Biochemist: The target is a DUF7793 domain-containing protein from Bacteroidota, with this sequence: MTLTEKYIILESHRSRASITEFWDNGIIFIKLDDNSEVTLTDAKEHHAFLKAKFDGKNKLRVLTESGRYTTIAKEAREFSTLPETNKMTLGSAVIIKSLAHRILINFIISFARQQNMHMRMFENKDNAVEWLLALEDKSI

The starting minibinder is: SDREAVDNAKAQLARLANSDYTEDDVEELLKLVKENAEFFTEEDLEEVYEIIVVLAEKLEKRQ

Folding the sequences together gives this model.
């Protein structure tokens, strides 16, 4: 199935355990590799990509697709959920493909410190994109 | 009392692994953790997370 929303990939970056794409519709897409662990160094690199795209005004829309058997190190989870790390982000959608991921991400969302950021899980990439694009940045 | 509630919640989660538990059982205990979140230290929450990883992966394998 193709995405309902058409887009052009403006930039693509291969990292140790992921690919990050910047789309022309403003979504920053992170595809996590299968059978990998997201480390603190990886999470900081993802954050640096976001910082580089942030114009100081328009908050970002982040889409993350989990890999099969991908895990997140404790330090990476802690860094990624800090309010300061997420202050430039309007919304974060996570595409999950398993029961285990649903339970783990629900836990992370329940204890997230960034109450002013929209976070939501999806099983379908098209729905995640649609939801992210529908968010309104009222801070402007 | 608050420490006892935290320890009891963690013990309940750990005990689920040796039972015929469901996703609902896990979510119910997580609701208990959330309702008492102010009494959990960061280390307590990490211990809970690690237990939940085991529970979630075991449920996945049953499916």

Structural biologist: Every structure and effect discussed here comes from computational prediction rather than measurement.

Biochemist: What happens with Ala37Ile in the binder?

Structural biologist: Ala37, in helix 2, only grazes the target's Phe111. The replacement is predicted to be harmful, so the starting design remains the baseline. No reliable binding arrangement emerges; perhaps a bulkier, branched side chain is hard to accommodate in this setting.

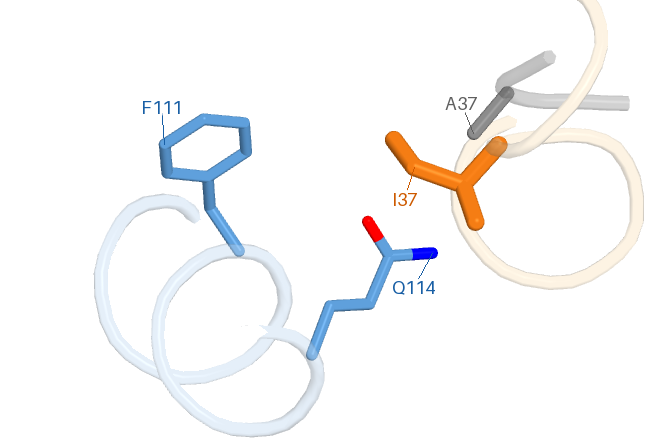
Ala37Ile near target Phe111 and Gln114, with the old side chain gray, the new one orange and target residues blue. In every panel, a dashed line is a polar contact in that particular model; only those that persist from model to model count as bonds in the text.

Biochemist: What about Lys34Ala?

Structural biologist: Lys34, also in helix 2, brushes the target's Ser110 and Phe111. Trimming it is predicted to be harmful, and lysine stays. The mutant cannot be placed with confidence, which suggests that lysine's reach or charge matters more than its light contacts imply.

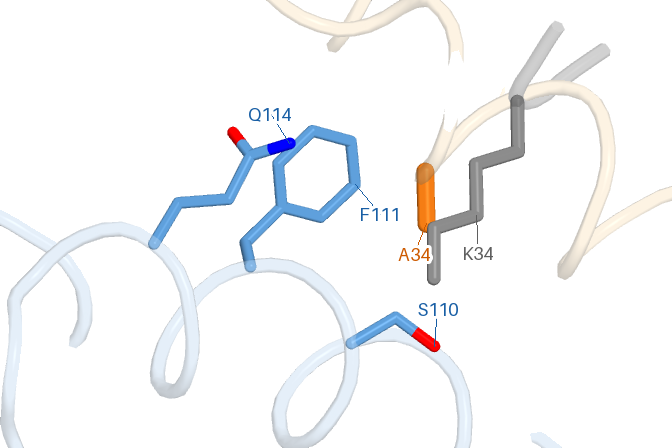
Lys34Ala beside target Ser110, Phe111 and Gln114.

Biochemist: How do Asn8Asp, Glu27Phe and Leu45Tyr fare together?

Structural biologist: Asn8 in helix 1 has no lasting target contact, Glu27 in helix 2 skims the target's Ile103 and Asn106, and Leu45 in helix 3 rests on its Phe111. The combination is predicted to be helpful and becomes the baseline. Phe27 lies against target Leu99, Arg102 and Ile103, while Tyr45 reaches both Phe107 and Phe111. The rings probably cover this largely hydrophobic surface better, though no single replacement can take the credit.

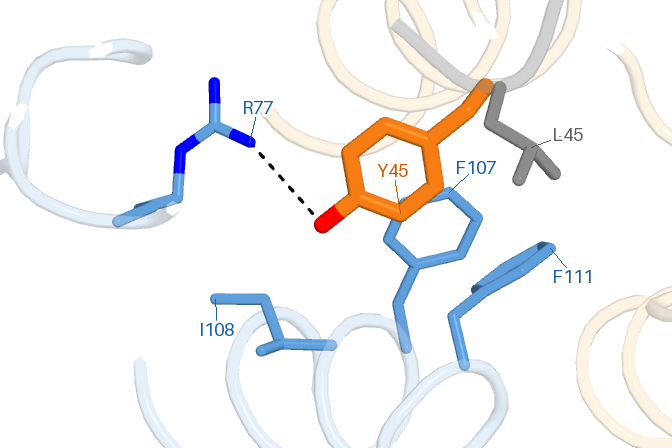
Leu45Tyr among target Arg77, Phe107, Ile108 and Phe111.

Biochemist: And Ala37Ile on this baseline?

Structural biologist: Ala37 now sits against the target's Phe111. Here isoleucine is predicted to be very harmful, so it is dropped. There is no trustworthy model of the complex, and crowding with these particular neighbours is only a possibility.

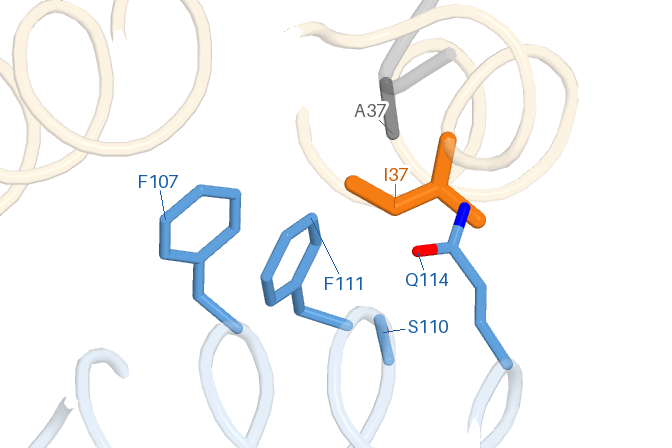
Ala37Ile with target Phe107, Ser110, Phe111 and Gln114.

Biochemist: What does Glu46Ser do?

Structural biologist: Glu46 in helix 3 touches the target's Lys74 and forms a salt bridge with its Arg77, but also lies near its like-charged Glu78. This mutant is predicted to be harmful, leaving the baseline unchanged. Ser46 makes no consistent contact here, so losing the bridge and the packing may outweigh any relief from repulsion.

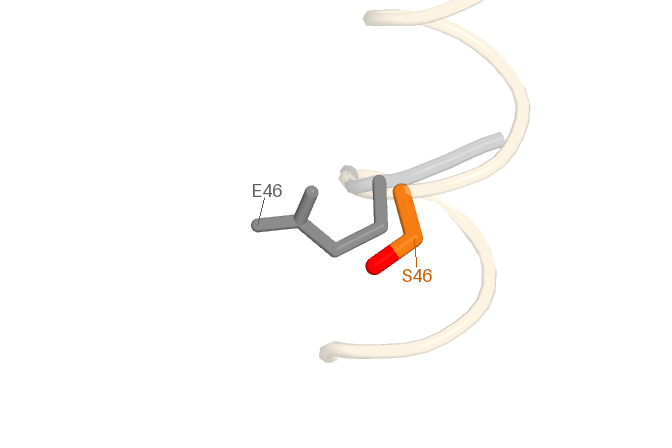
Glu46Ser, with the old binder superimposed on the new pose.

Biochemist: And Lys58Arg?

Structural biologist: Lys58 in helix 3 has no regular partner on the target. The replacement is predicted to be harmless but brings no gain, and it is not kept. Arginine finds no partner either and carries the same charge, which likely explains the similar result.

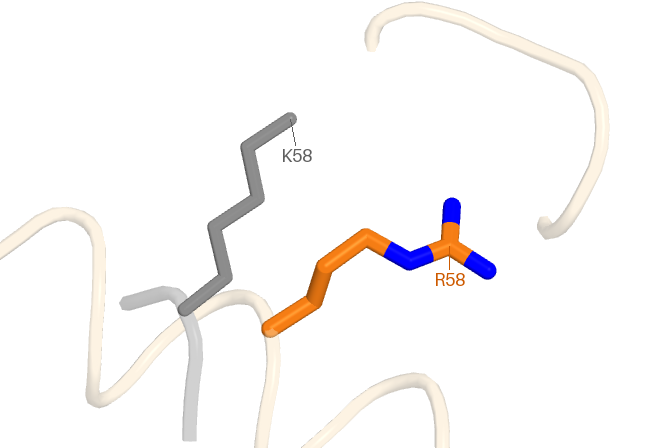
Lys58Arg, with no target residue near enough to show.

Biochemist: What comes of Val48Ala?

Structural biologist: Val48 in helix 3 leans on the target's Phe107. Alanine is predicted to be helpful and joins the baseline. It touches the same ring, so the contacts alone don't explain the gain. A smaller side chain might let the helix settle more comfortably against that ring.

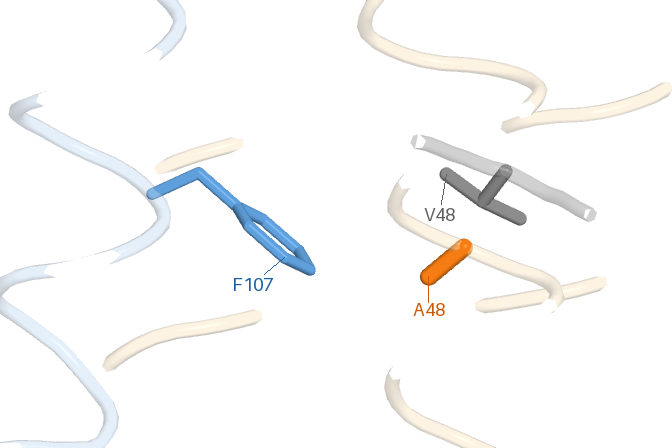
Val48Ala next to target Phe107.

Biochemist: How about Phe40Pro, Glu42Gln and Glu60Ser together?

Structural biologist: Phe40, in the loop before helix 3, touches the target's Phe111. Within that helix, Glu42 lies near target Glu78, and Glu60 rests on target Ala100 and hydrogen-bonds to its backbone. The trio is predicted to be strongly harmful and is discarded. No convincing complex forms. Proline removes a ring and constrains the loop, while serine may be too short for the backbone bond, but the effects cannot be separated.

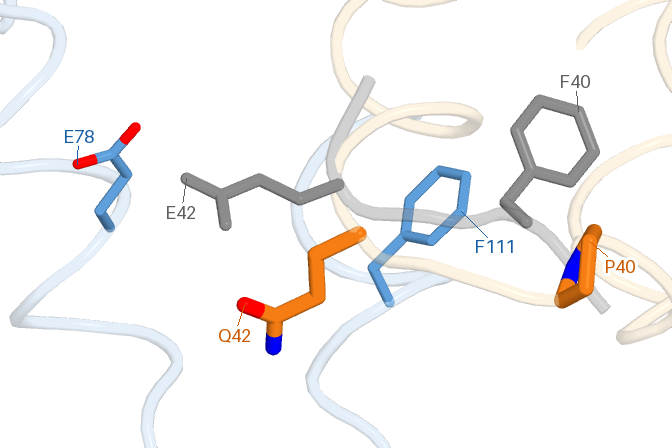
Glu42Gln and Phe40Pro, overlaid on the earlier design's pose, near target Glu78 and Phe111.

Biochemist: What of Ala37Ile, Glu42Met and Glu46Ser in one mutant?

Structural biologist: Ala37 touches the target's Ser110 and Phe111. Both glutamates sit near its Glu78, with Glu46 also engaging its Lys74 and Arg77. Together the replacements are predicted to be helpful, and all three enter the baseline. Ile37 keeps alanine's partners, Met42 lies against target Glu78 and Phe111, and Ser46 hydrogen-bonds to Glu78. The binder's Glu43 gains a salt bridge to target Lys74, although it also nears Glu78, and the binder's Leu30 loses contacts.

Removing two negative charges beside Glu78 may allow a fit that accommodates isoleucine. Ala37Ile and Glu46Ser are each harmful alone on earlier baselines, so context seems to matter, but nothing isolates Met42 as the cause.

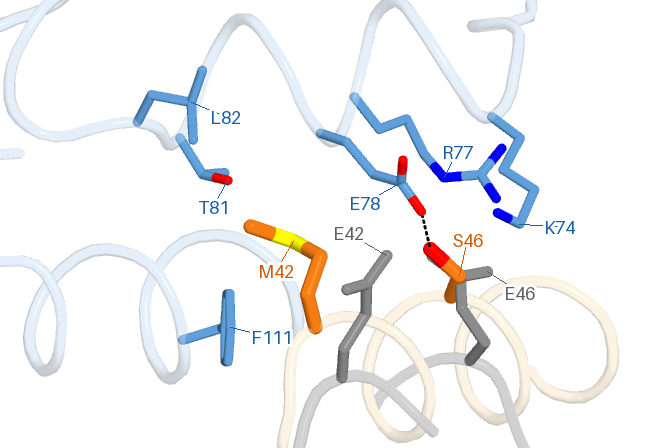
Glu46Ser and Glu42Met with target residues including Lys74, Arg77, Glu78 and Phe111.

Biochemist: What happens with Ile37Tyr?

Structural biologist: Ile37 nestles against the target's Ser110 and Phe111. Tyrosine is predicted to be very harmful, so isoleucine stays. The binder's placement becomes uncertain, possibly because a long, rigid ring exceeds the available space.

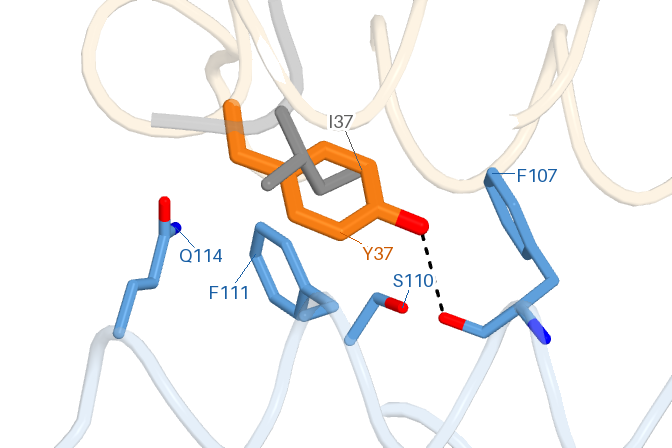
Ile37Tyr beside target Phe107, Ser110, Phe111 and Gln114.

Biochemist: And Phe27Ile with Ala48Pro and Glu50Tyr?

Structural biologist: Phe27 covers the target's Leu99 and Ile103, Ala48 meets its Phe107, and Glu50 in helix 3 forms a salt bridge with its Arg77. This set is predicted to be severely harmful, and the baseline stands. No dependable complex is available to inspect. Proline inside helix 3 is a natural suspect, but losing the ring or the salt bridge could also contribute.

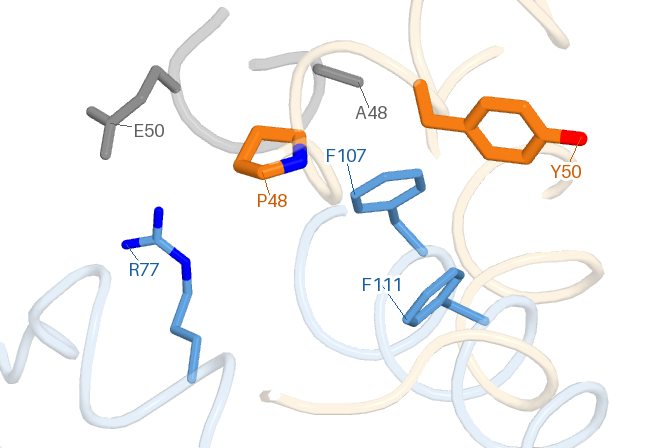
Ala48Pro and Glu50Tyr, overlaid on the earlier design's pose, with target Arg77, Phe107 and Phe111.

Biochemist: What does Asn36Arg do?

Structural biologist: Asn36 in helix 2 makes no persistent contact with the target. Arginine there is predicted to be helpful and is carried forward. It makes none either, although the binder's Tyr45 now touches target Arg77. The contacts offer no clear explanation; arginine's greater preference for helices might act indirectly.

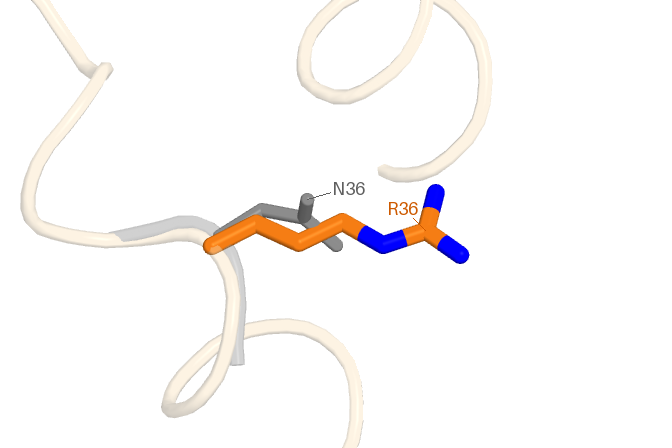
Asn36Arg, with no target residue close enough to appear.

Biochemist: How does Phe27Val fare?

Structural biologist: Phe27 spans the target's Leu99, Arg102 and Ile103. The replacement is predicted to be harmful, so phenylalanine remains. Val27 holds none of those contacts, suggesting that this position needs reach as well as hydrophobicity.

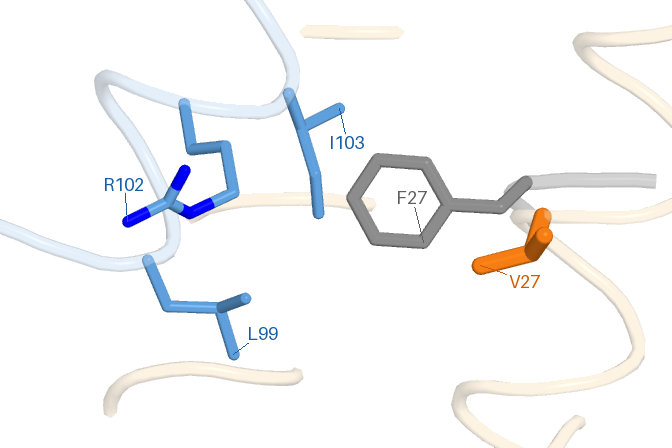
Phe27Val with target Leu99, Arg102 and Ile103.

Biochemist: What about Glu57His?

Structural biologist: Glu57 in helix 3 has no stable contact with the target. Histidine is predicted to be helpful, making this mutant the baseline. His57 lies against target Tyr69, and pairing these rings plausibly extends the interface onto that loop. Elsewhere, the binder's Glu60 gains a salt bridge to target Arg68, while its Lys34 and Tyr49 gain hydrogen bonds to target Asn106 and the Ile72 backbone, respectively. Some contacts go, including the bond from binder Ser46 to target Glu78.

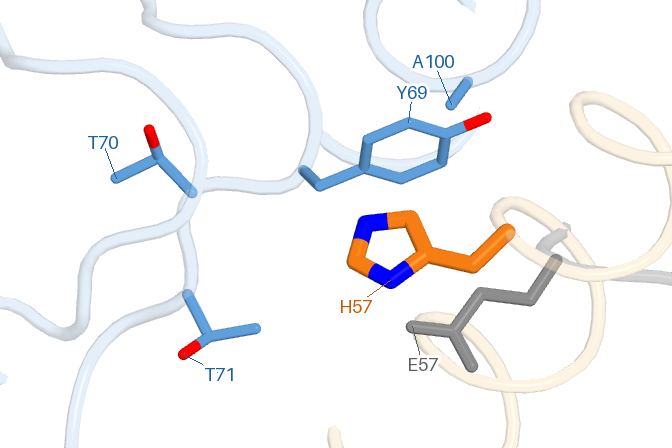
Glu57His near target Tyr69, Thr70, Thr71 and Ala100.

Biochemist: And Tyr45Lys, Glu50Asp and Glu60Asp together?

Structural biologist: Tyr45 touches the target's Arg77, Phe107 and Phe111, and Glu50 pairs with that same arginine. Glu60 bridges to target Arg68, rests on Tyr69 and Ala100, and hydrogen-bonds to the backbone of Leu99 and Ala100. The mutant is predicted to be very harmful and is set aside. Asp50 preserves its salt bridge, but Asp60 keeps only the packing against Ala100. Lys45 retains Phe111 and gains a hydrogen bond to target Gln114, while losing Arg77 and Phe107. The shorter acid at 60 and the missing ring at 45 are both plausible causes.

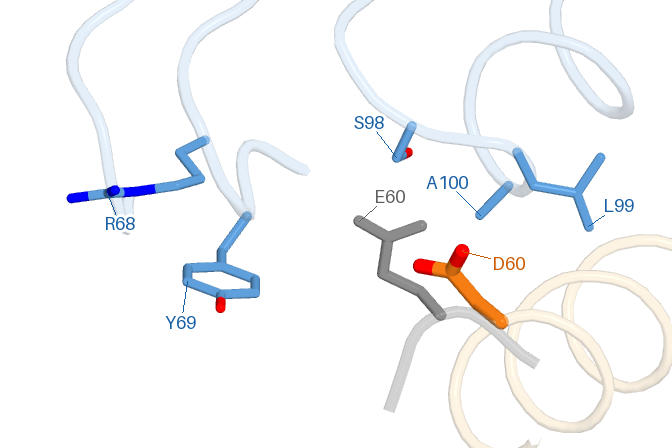
Glu60Asp among target Arg68, Tyr69, Ser98, Leu99 and Ala100.

Biochemist: What comes of Ile52Pro?

Structural biologist: Ile52, midway along helix 3, presses against the target's Leu104 and Phe107. Proline is predicted to be highly harmful, and isoleucine stays. The mutant has no credible placement, probably because proline both removes hydrophobic bulk and interrupts the helix's backbone hydrogen bonds.

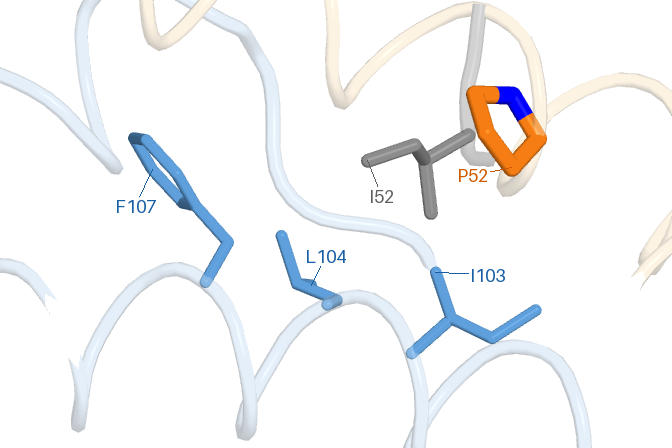
Ile52Pro beside target Ile103, Leu104 and Phe107.

Biochemist: Which design is best overall?

Structural biologist: The one carrying Asn8Asp, Glu27Phe, Asn36Arg, Ala37Ile, Glu42Met, Leu45Tyr, Glu46Ser, Val48Ala and Glu57His. It is predicted to be far better than the start, with a confidently modelled interface. Its sequence is: SDREAVDDAKAQLARLANSDYTEDDVFELLKLVKERIEFFTMEDYSEAYEIIVVLAHKLEKRQ

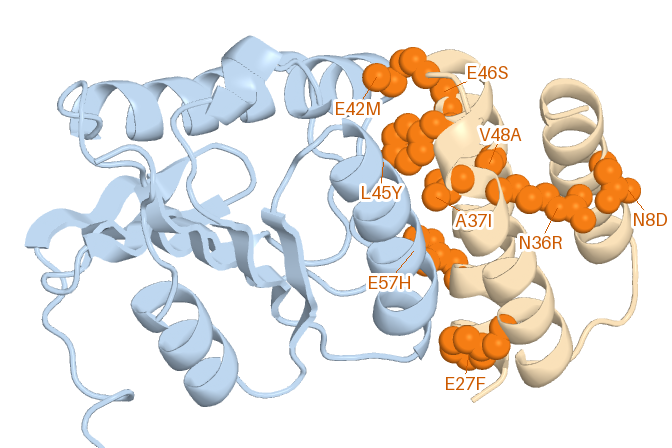
The whole final complex, with the target pale blue, the binder pale orange and side chains that differ from the start as orange spheres.

Biochemist: So what does this target want from a binder?

Structural biologist: The predictions favor hydrophobic coverage of the target's Leu99, Ile103, Leu104, Phe107 and Phe111 by binder helices 2 and 3. On the binder, that means aromatic rings at 27, 45 and 49, an aliphatic side chain at 52 and a small one at 48. Isoleucine at 37 is favored only in the design that also has Met42 and Ser46, which put neutral side chains near the target's Glu78.

Around that core, they favor a binder with lysine at 34, histidine at 57 against target Tyr69, an acid at 50 for target Arg77, and glutamate at 60, long enough to reach target Arg68 and the backbone of Leu99 and Ala100. Several of these preferences rest on combined replacements or on contacts alone. The predictions argue against proline within helix 3, tyrosine at 37 and a short side chain at 27, and against assuming that a replacement behaves the same way once its neighbours change.